# Designing a minibinder against an HPt domain from Bacteroidota

A binder at this site has to cover oily, aromatic side chains while also accommodating polar and charged neighbors that give up water reluctantly. The target is an HPt domain-containing protein from Bacteroidota, and the sequence here may be just one domain of it. The binder is a 68-residue minibinder. Every structure and binding outcome below is a prediction, with no experimental measurement behind it.

Target sequence: MTRITDLTFLKTFTGDNSDKMKKYMNMFIQHCPGQLDLMNNHLQSQNYDALRATAHALKPQITYMGIKQGEDLIKGIEHRAGNKEEVEKLPVLLNEFSDICRKAIEELRQEAS

Starting binder: QSILEALSDHFDKALDAVKEVLKEALKKEGFSEESQKEIVDDVDLTAHLYFMNFQLKIDAELKKKKKQ

Predicted structure:
Amino acid sequence: MTRITDLTFLKTFTGDNSDKMKKYMNMFIQHCPGQLDLMNNHLQSQNYDALRATAHALKPQITYMGIKQGEDLIKGIEHRAGNKEEVEKLPVLLNEFSDICRKAIEELRQEAS
Amino acid sequence: QSILEALSDHFDKALDAVKEVLKEALKKEGFSEESQKEIVDDVDLTAHLYFMNFQLKIDAELKKKKKQ
């Protein structure tokens, strides 16, 4: 079982319109990698406020694509960065979140092709 | 059919109109065709990201109503 995304909400929102579905899936595919790079750069610079802001802004897209496995991870990153608590755990959390997002992108590329 | 779908359709039309006005304003200000496209595309992405959050909130409220 390797299904990462759940497109039920997106289908409801778009009325299962193929073009609209592809638009939102492609927005995630194109936008998410750059956001992951920003998060990693912020972490390496110990800029926790920027890391928190970037994580916060990405959350709606995680929910839209039904990436349940990523929701707790992104919330955990946002919380720790915002409160500057357990920051030593952030590299592992970001790595796990990035792996989930990469797998999600692979699934979405197949769905959008 | 659904309120979420109807709102999405209206949002798309409204955003298209805003993008046209923005593109014309940028042209009058002397922006290159490439810069006009880049700015309009960024506005489109940003608007859709905010609308996604708005739609999630509406969905949550609709689900609360049905439970009542």

The site is mostly helical. The target offers aromatic rings (Phe9, Phe13, Tyr24, Tyr64), other nonpolar surface (Met27, Pro60), polar groups (His31, Gln61) and positive charges (Lys20, Lys23). The binder's first helix lies along target Phe13, Gly15 and Lys20, while its second runs from Lys23 and His31 across to Tyr64 and Phe9. Each mutant is made from, and compared with, the template, meaning the most favorable design up to that point.

## Q55E

For binding to the target, Q55E is predicted to be harmful. Binder Gln55, in the second helix, rests against target Phe13. The mutant cannot be placed on the target with confidence, so its contacts are unknown. A negative charge may be unwelcome beside an aromatic ring, but that is inference. Gln55 stays.

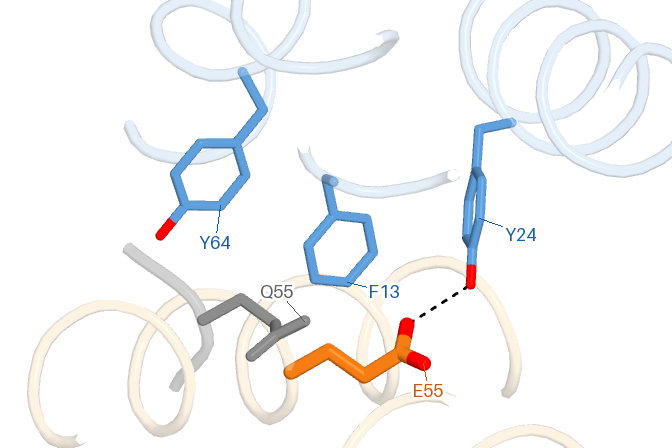
Q55E near target Phe13, Tyr24 and Tyr64, with the old side chain in gray, the new one in orange and target residues in blue. These views use one predicted model apiece and draw its polar contacts as dashes; the text follows the consensus of the predictions, so the two can differ.

## E5D

In silico, the E5D mutant's affinity declines relative to the template. Binder Glu5, in the first helix, touches Gly15 in a target loop. Aspartate keeps the charge but is shorter and generally less comfortable in a helix. With no reliable model of this complex, the cause remains open. The template keeps Glu5.

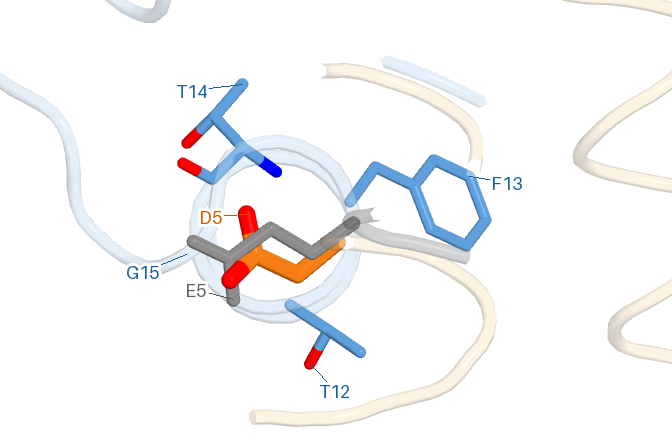
E5D beside target Thr12, Phe13, Thr14 and Gly15.

## L45Y

Think of L45Y as an upgrade to predicted binding. Binder Leu45, in the second helix, meets only target His31. Tyrosine keeps that contact, extends to Met27 and Gln61, and hydrogen-bonds to Gln61. A broad ring with a polar tip plausibly suits a patch that is itself partly oily and partly polar. This mutant becomes the template.

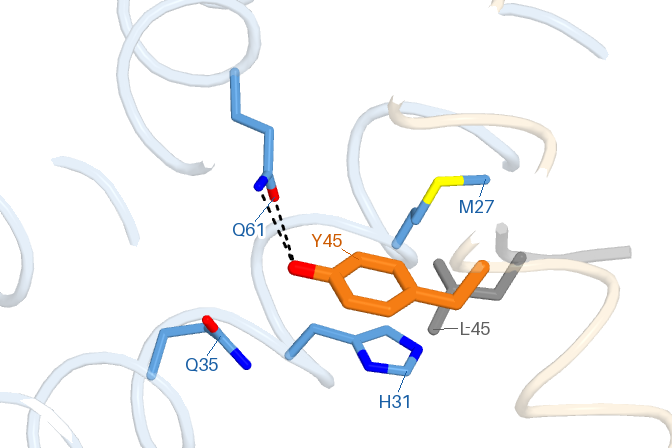
L45Y with target Met27, His31, Gln35 and Gln61.

## L4F

With L4F included, the binder is expected to outbind the template by a wide margin. Leu4, in the first helix, only grazes target Phe9 and Phe13 in the current template, whereas phenylalanine settles against Thr12 and Phe13. The larger ring probably fills space that leucine leaves open.

The effects spread. Binder Gln55 gains hydrogen bonds to target Tyr64 and the Phe13 backbone, and binder His48 picks up target Lys23. Binder Glu5, Ser8 and Tyr45 give up packing against target Thr14, Phe13 and Gln61, respectively. Some of the benefit may thus come from a reseated interface. The template now carries L4F+L45Y.

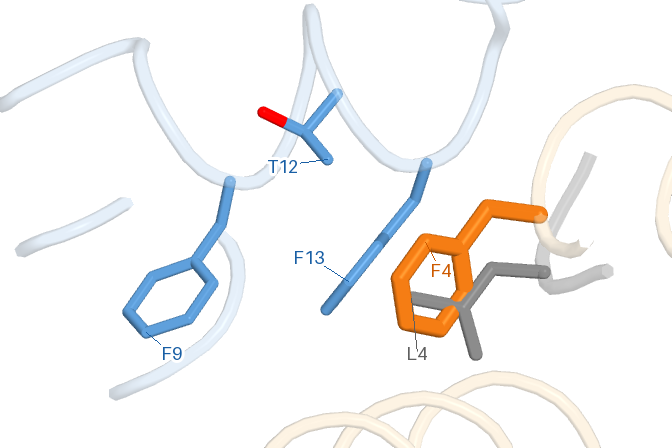
L4F with target Phe9, Thr12 and Phe13.

## E5Y

For binding, E5Y is predicted to be very harmful. Tyrosine keeps glutamate's contact with target Gly15 and adds Thr14. However, binder Asp9 loses its salt bridge to target Lys20, Gln55 its hydrogen bond to the Phe13 backbone, and Leu56 its contact with target Phe9. The bulky ring may pry the binder away from the loop, making one local gain at a cost to the wider interface. Glu5 remains.

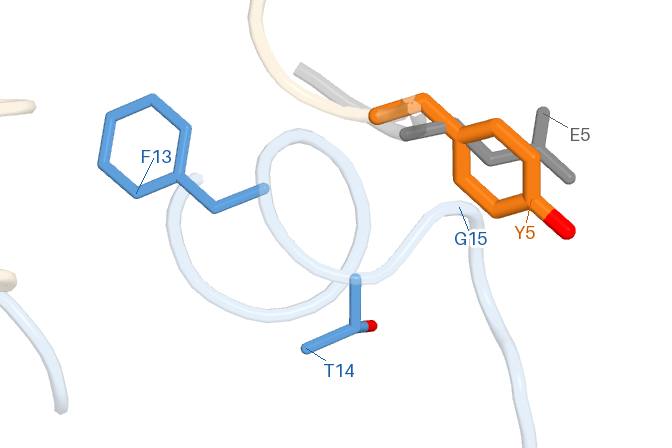
E5Y beside target Phe13, Thr14 and Gly15.

## H48M

The H48M mutant's computed affinity falls below the template's. Binder His48, in the second helix, lies against target Lys23, Tyr24 and Met27 and hydrogen-bonds to Tyr24. Methionine touches the same residues without that bond. Target Lys23 also changes salt-bridge partners, from binder Asp44 to Asp12, and binder Gln55 adds packing against target Tyr64. A flexible chain may organize this area less well than a flat, polar ring. His48 is kept.

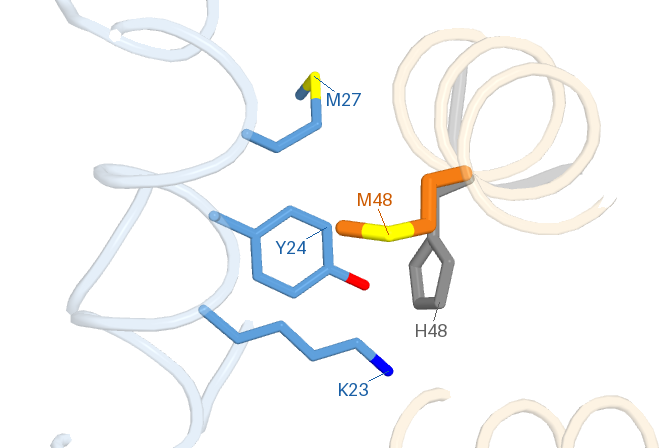
H48M with target Lys23, Tyr24 and Met27.

## L49E

Consider L49E a major downgrade to predicted binding. Binder Leu49, in the second helix, leans on target Gln61, and glutamate replaces that packing with a hydrogen bond to the same residue. A carboxylate is costly to strip of water, and a bond to a neutral amide probably fails to repay that cost. The template retains Leu49.

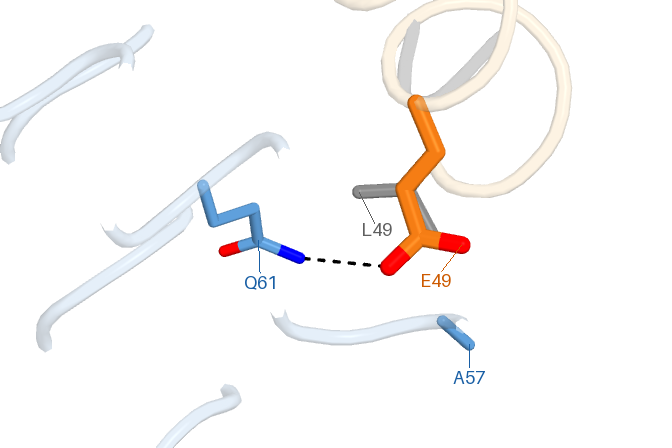
L49E near target Ala57 and Gln61.

## Q55Y

As long as Q55Y is included, the binder is expected to underperform the template badly. Gln55 touches target Phe13 and hydrogen-bonds to its backbone and to Tyr64. Tyrosine gives up those bonds to lie against Phe9, Thr12 and Phe13.

Binder Phe51 and Met52 also gain contacts in this aromatic patch, but binder Phe4 loses Thr12 and Phe13, and Asn53 loses target Pro60. The new ring seems to compete with Phe4 for the same surface. The swap is dropped.

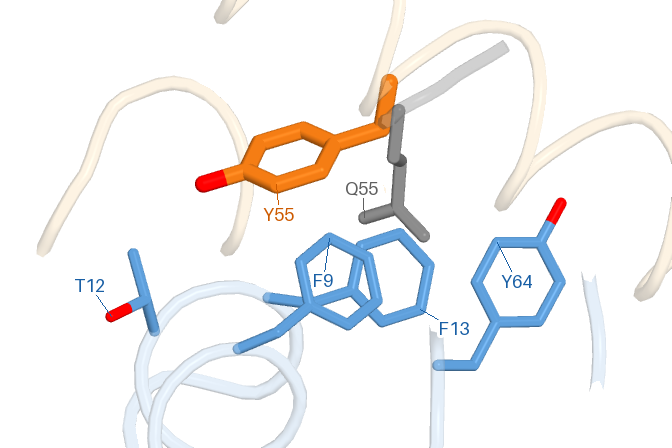
Q55Y among target Phe9, Thr12, Phe13 and Tyr64.

## D44W

D44W is predicted to be harmful to binding. Binder Asp44, in the second helix, forms a salt bridge with target Lys23. Tryptophan instead lies against Lys23 and Met27, and binder Asp12 takes over the charge pairing. Meanwhile binder His48 loses Lys23 and Leu56 loses target Tyr64. The added nonpolar contact apparently does not cover these losses, and Asp44 stays.

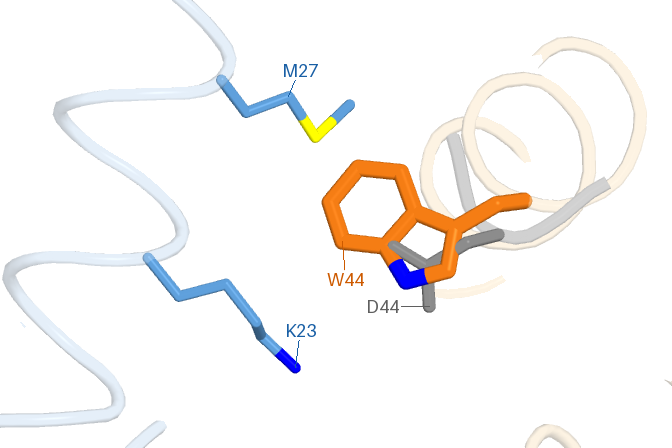
D44W with target Lys23 and Met27.

## Q55N

In silico, the Q55N mutant's affinity improves over the template. Asparagine keeps glutamine's contact with target Phe13 and its hydrogen bond to Tyr64. The bond to the Phe13 backbone goes, as does binder Leu56's contact with target Phe9, so the contacts alone do not explain the gain. Perhaps a shorter neutral amide fits with less strain and less flexibility to surrender, while avoiding glutamate's charge and tyrosine's bulk. The template becomes L4F+L45Y+Q55N.

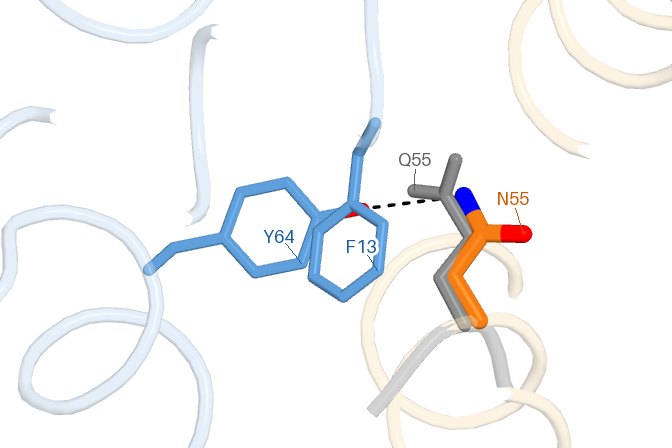
Q55N with target Phe13 and Tyr64.

## H48M on the Asn55 template

Think of H48M in this background as a downgrade to modelled binding. Both side chains touch target Lys23, Tyr24 and Met27. This time His48 has no hydrogen bond to Tyr24 to lose, so that bond cannot be the whole explanation. What recurs is the switch of Lys23 from binder Asp44 to Asp12, suggesting that histidine helps hold the lysine in a favorable arrangement. His48 again stays.

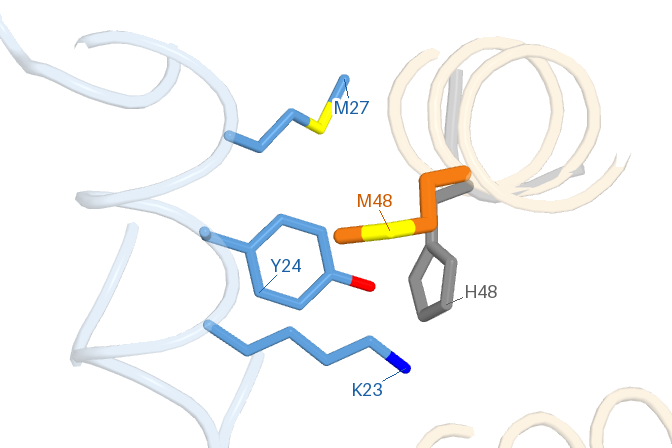
H48M on the Asn55 template, with target Lys23, Tyr24 and Met27.

## F51H

With F51H included, the binder is predicted to underperform the template. Binder Phe51, in the second helix, only brushes target Tyr24 and Tyr64, and histidine does the same. The contacts offer no explanation, although the more hydrophobic ring might support the binder's own fold. Phe51 is retained.

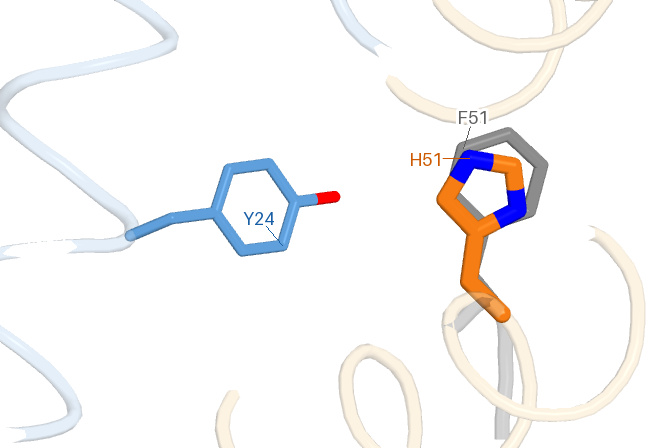
F51H near target Tyr24.

## Q1M

For binding, Q1M is predicted to be inconsequential. Position 1 sits in a loop at the binder's N-terminus, where neither glutamine nor methionine makes lasting contact with the target. A hydrogen bond from binder His48 to target Tyr24 appears, without evident benefit. The template keeps Gln1.

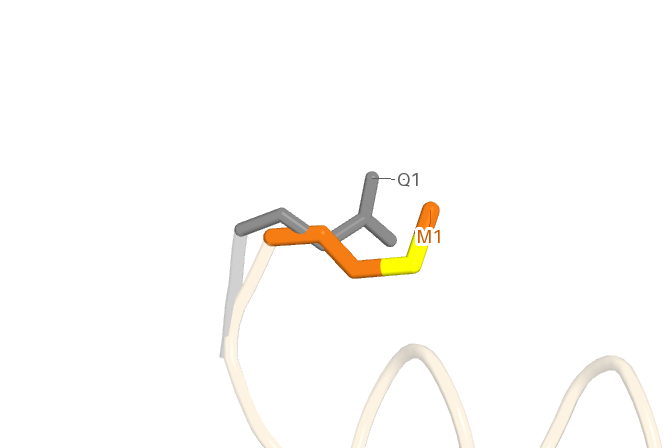
Q1M, with no target residue close enough to be drawn.

## L56F

The L56F mutant's modelled affinity declines relative to the template. Binder Leu56, in the second helix, nestles among target Phe13, Pro60, Thr63 and Tyr64. Phenylalanine holds Thr63 and Tyr64 but trades Phe13 and Pro60 for Phe9.

Binder Phe51 and Met52 gain target Phe13, and Ser8 gains packing against Lys20. Yet Met52 loses target Gln61, Asn53 loses Pro60, and Asn55 loses its hydrogen bond to Tyr64. The ring seems too large to fit without shifting the helix. Leu56 stays.

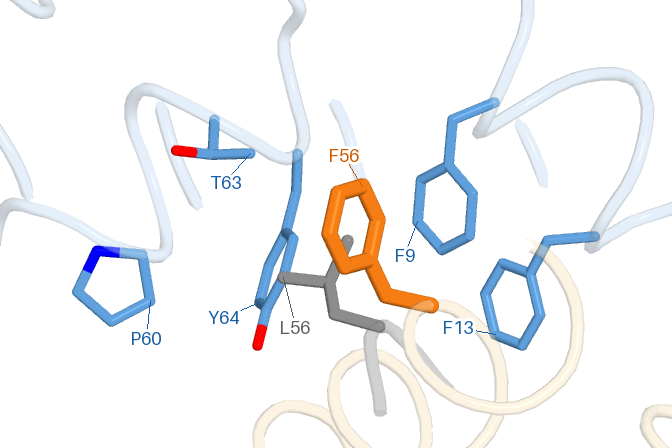
L56F among target Phe9, Phe13, Pro60, Thr63 and Tyr64.

## Y45K

Regard Y45K as a downgrade to predicted binding. Binder Tyr45 covers target Met27 and His31 and hydrogen-bonds to Gln61, whereas lysine merely skims the first two and loses the bond. New contacts from binder Leu49 to Met27 and His48 to target Tyr24 do not compensate. Together with the leucine comparison, this suggests that the patch rewards tyrosine's breadth and hydroxyl. Tyr45 is kept.

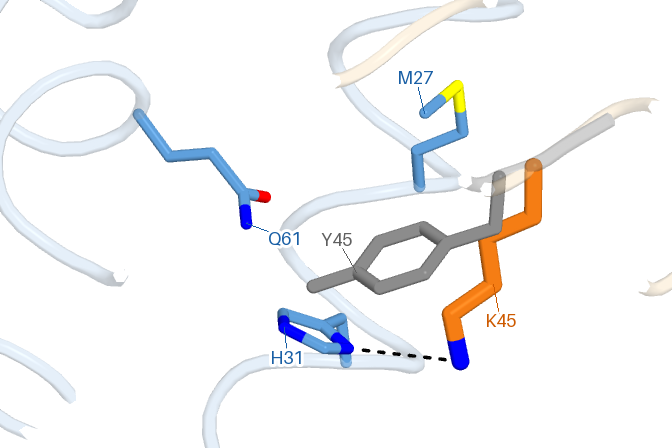
Y45K with target Met27, His31 and Gln61.

## E5L

With E5L included, the binder is expected to track the template closely. Leucine leaves glutamate's contact with target Gly15 and rests against Lys20. Binder Ser8 also gains packing there, and His48 hydrogen-bonds to target Tyr24. A negative charge therefore seems dispensable at position 5. Size and shape may matter more, since both the shorter aspartate and the bulkier tyrosine fare worse. Glu5 remains.

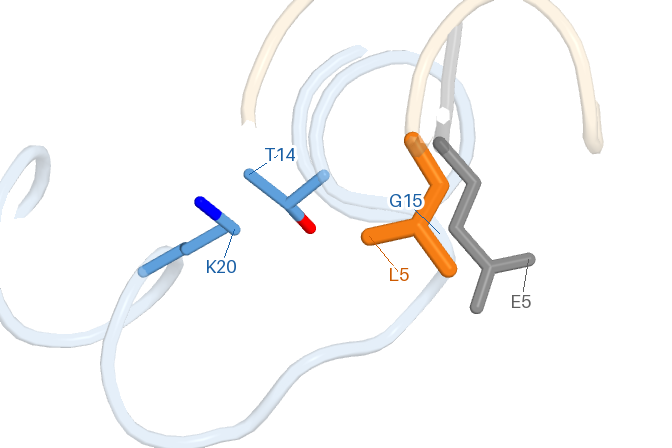
E5L near target Thr14, Gly15 and Lys20.

## L56A

For binding, L56A is predicted to be severely harmful. Where leucine meets target Phe13, Pro60, Thr63 and Tyr64, alanine makes only glancing contact with Phe13 and Tyr64. Extra packing between binder Ser8 and target Lys20 is no substitute. The methyl group probably leaves a hollow, and with the phenylalanine result this points to a pocket of about leucine's size. Leu56 stays.

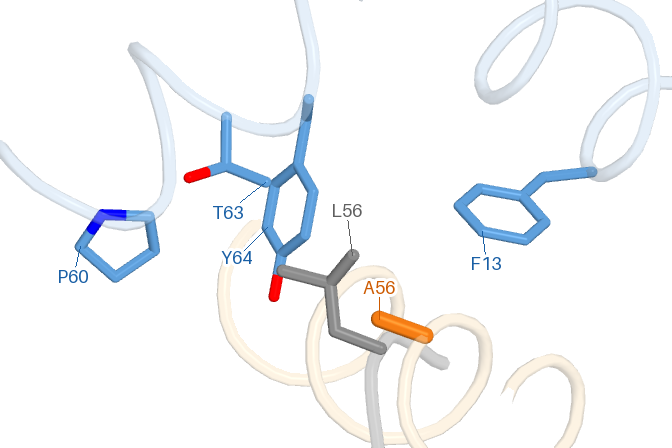
L56A among target Phe13, Pro60, Thr63 and Tyr64.

## L49N

In silico, the L49N mutant's affinity is on par with the template's. Asparagine exchanges leucine's packing against target Gln61 for hydrogen bonds to Gln61 and the backbone of target Ala57. Binder His48 also bonds to target Tyr24. Polarity is evidently tolerated here, so glutamate's problem is more likely its charge or length. The template keeps Leu49.

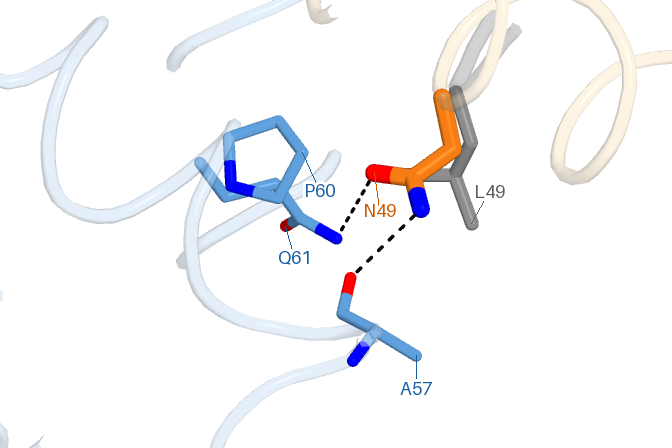
L49N with target Ala57, Pro60 and Gln61.

## The resulting design

The best design overall is L4F+L45Y+Q55N. Its predicted binding is far better than that of the starting binder, and its interface is modelled with confidence.

Final binder: QSIFEALSDHFDKALDAVKEVLKEALKKEGFSEESQKEIVDDVDYTAHLYFMNFNLKIDAELKKKKKQ

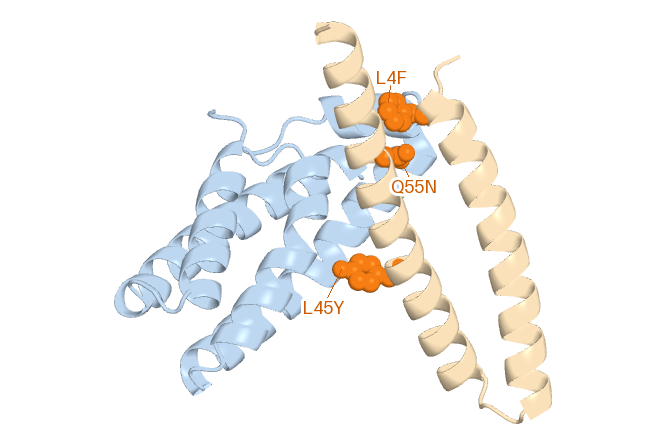
The whole final complex, with the target in pale blue, the binder in pale orange and the side chains that differ from the start as orange spheres.

## What this target wants from a binder

The predictions favor closely fitted nonpolar side chains around target Phe13: phenylalanine at binder position 4, and leucine at 56, reaching Pro60, Thr63 and Tyr64. Between them, position 55 does best with a short neutral amide that hydrogen-bonds to target Tyr64. Binder Met52 spans target Tyr24, Met27, Pro60, Gln61 and Tyr64, although no swap tests it.

Further along, the models prefer tyrosine at binder position 45 for target Met27, His31 and Gln61, histidine at 48, and aspartate at 44 to pair with target Lys23. Binder Ser8, Asp9 and Asp12 supply polar partners for target Lys20, but these too are untested. Phenylalanine is preferred to histidine at 51, for unclear reasons. There is latitude at 1, at 5 (glutamate or leucine) and at 49 (leucine or asparagine).

The predictions argue against glutamate at binder positions 49 and 55, aspartate at 5, lysine at 45, methionine at 48 and a side chain as small as alanine at 56. They also disfavor large rings at 5, 44, 55 and 56, where new contacts come at the expense of existing ones.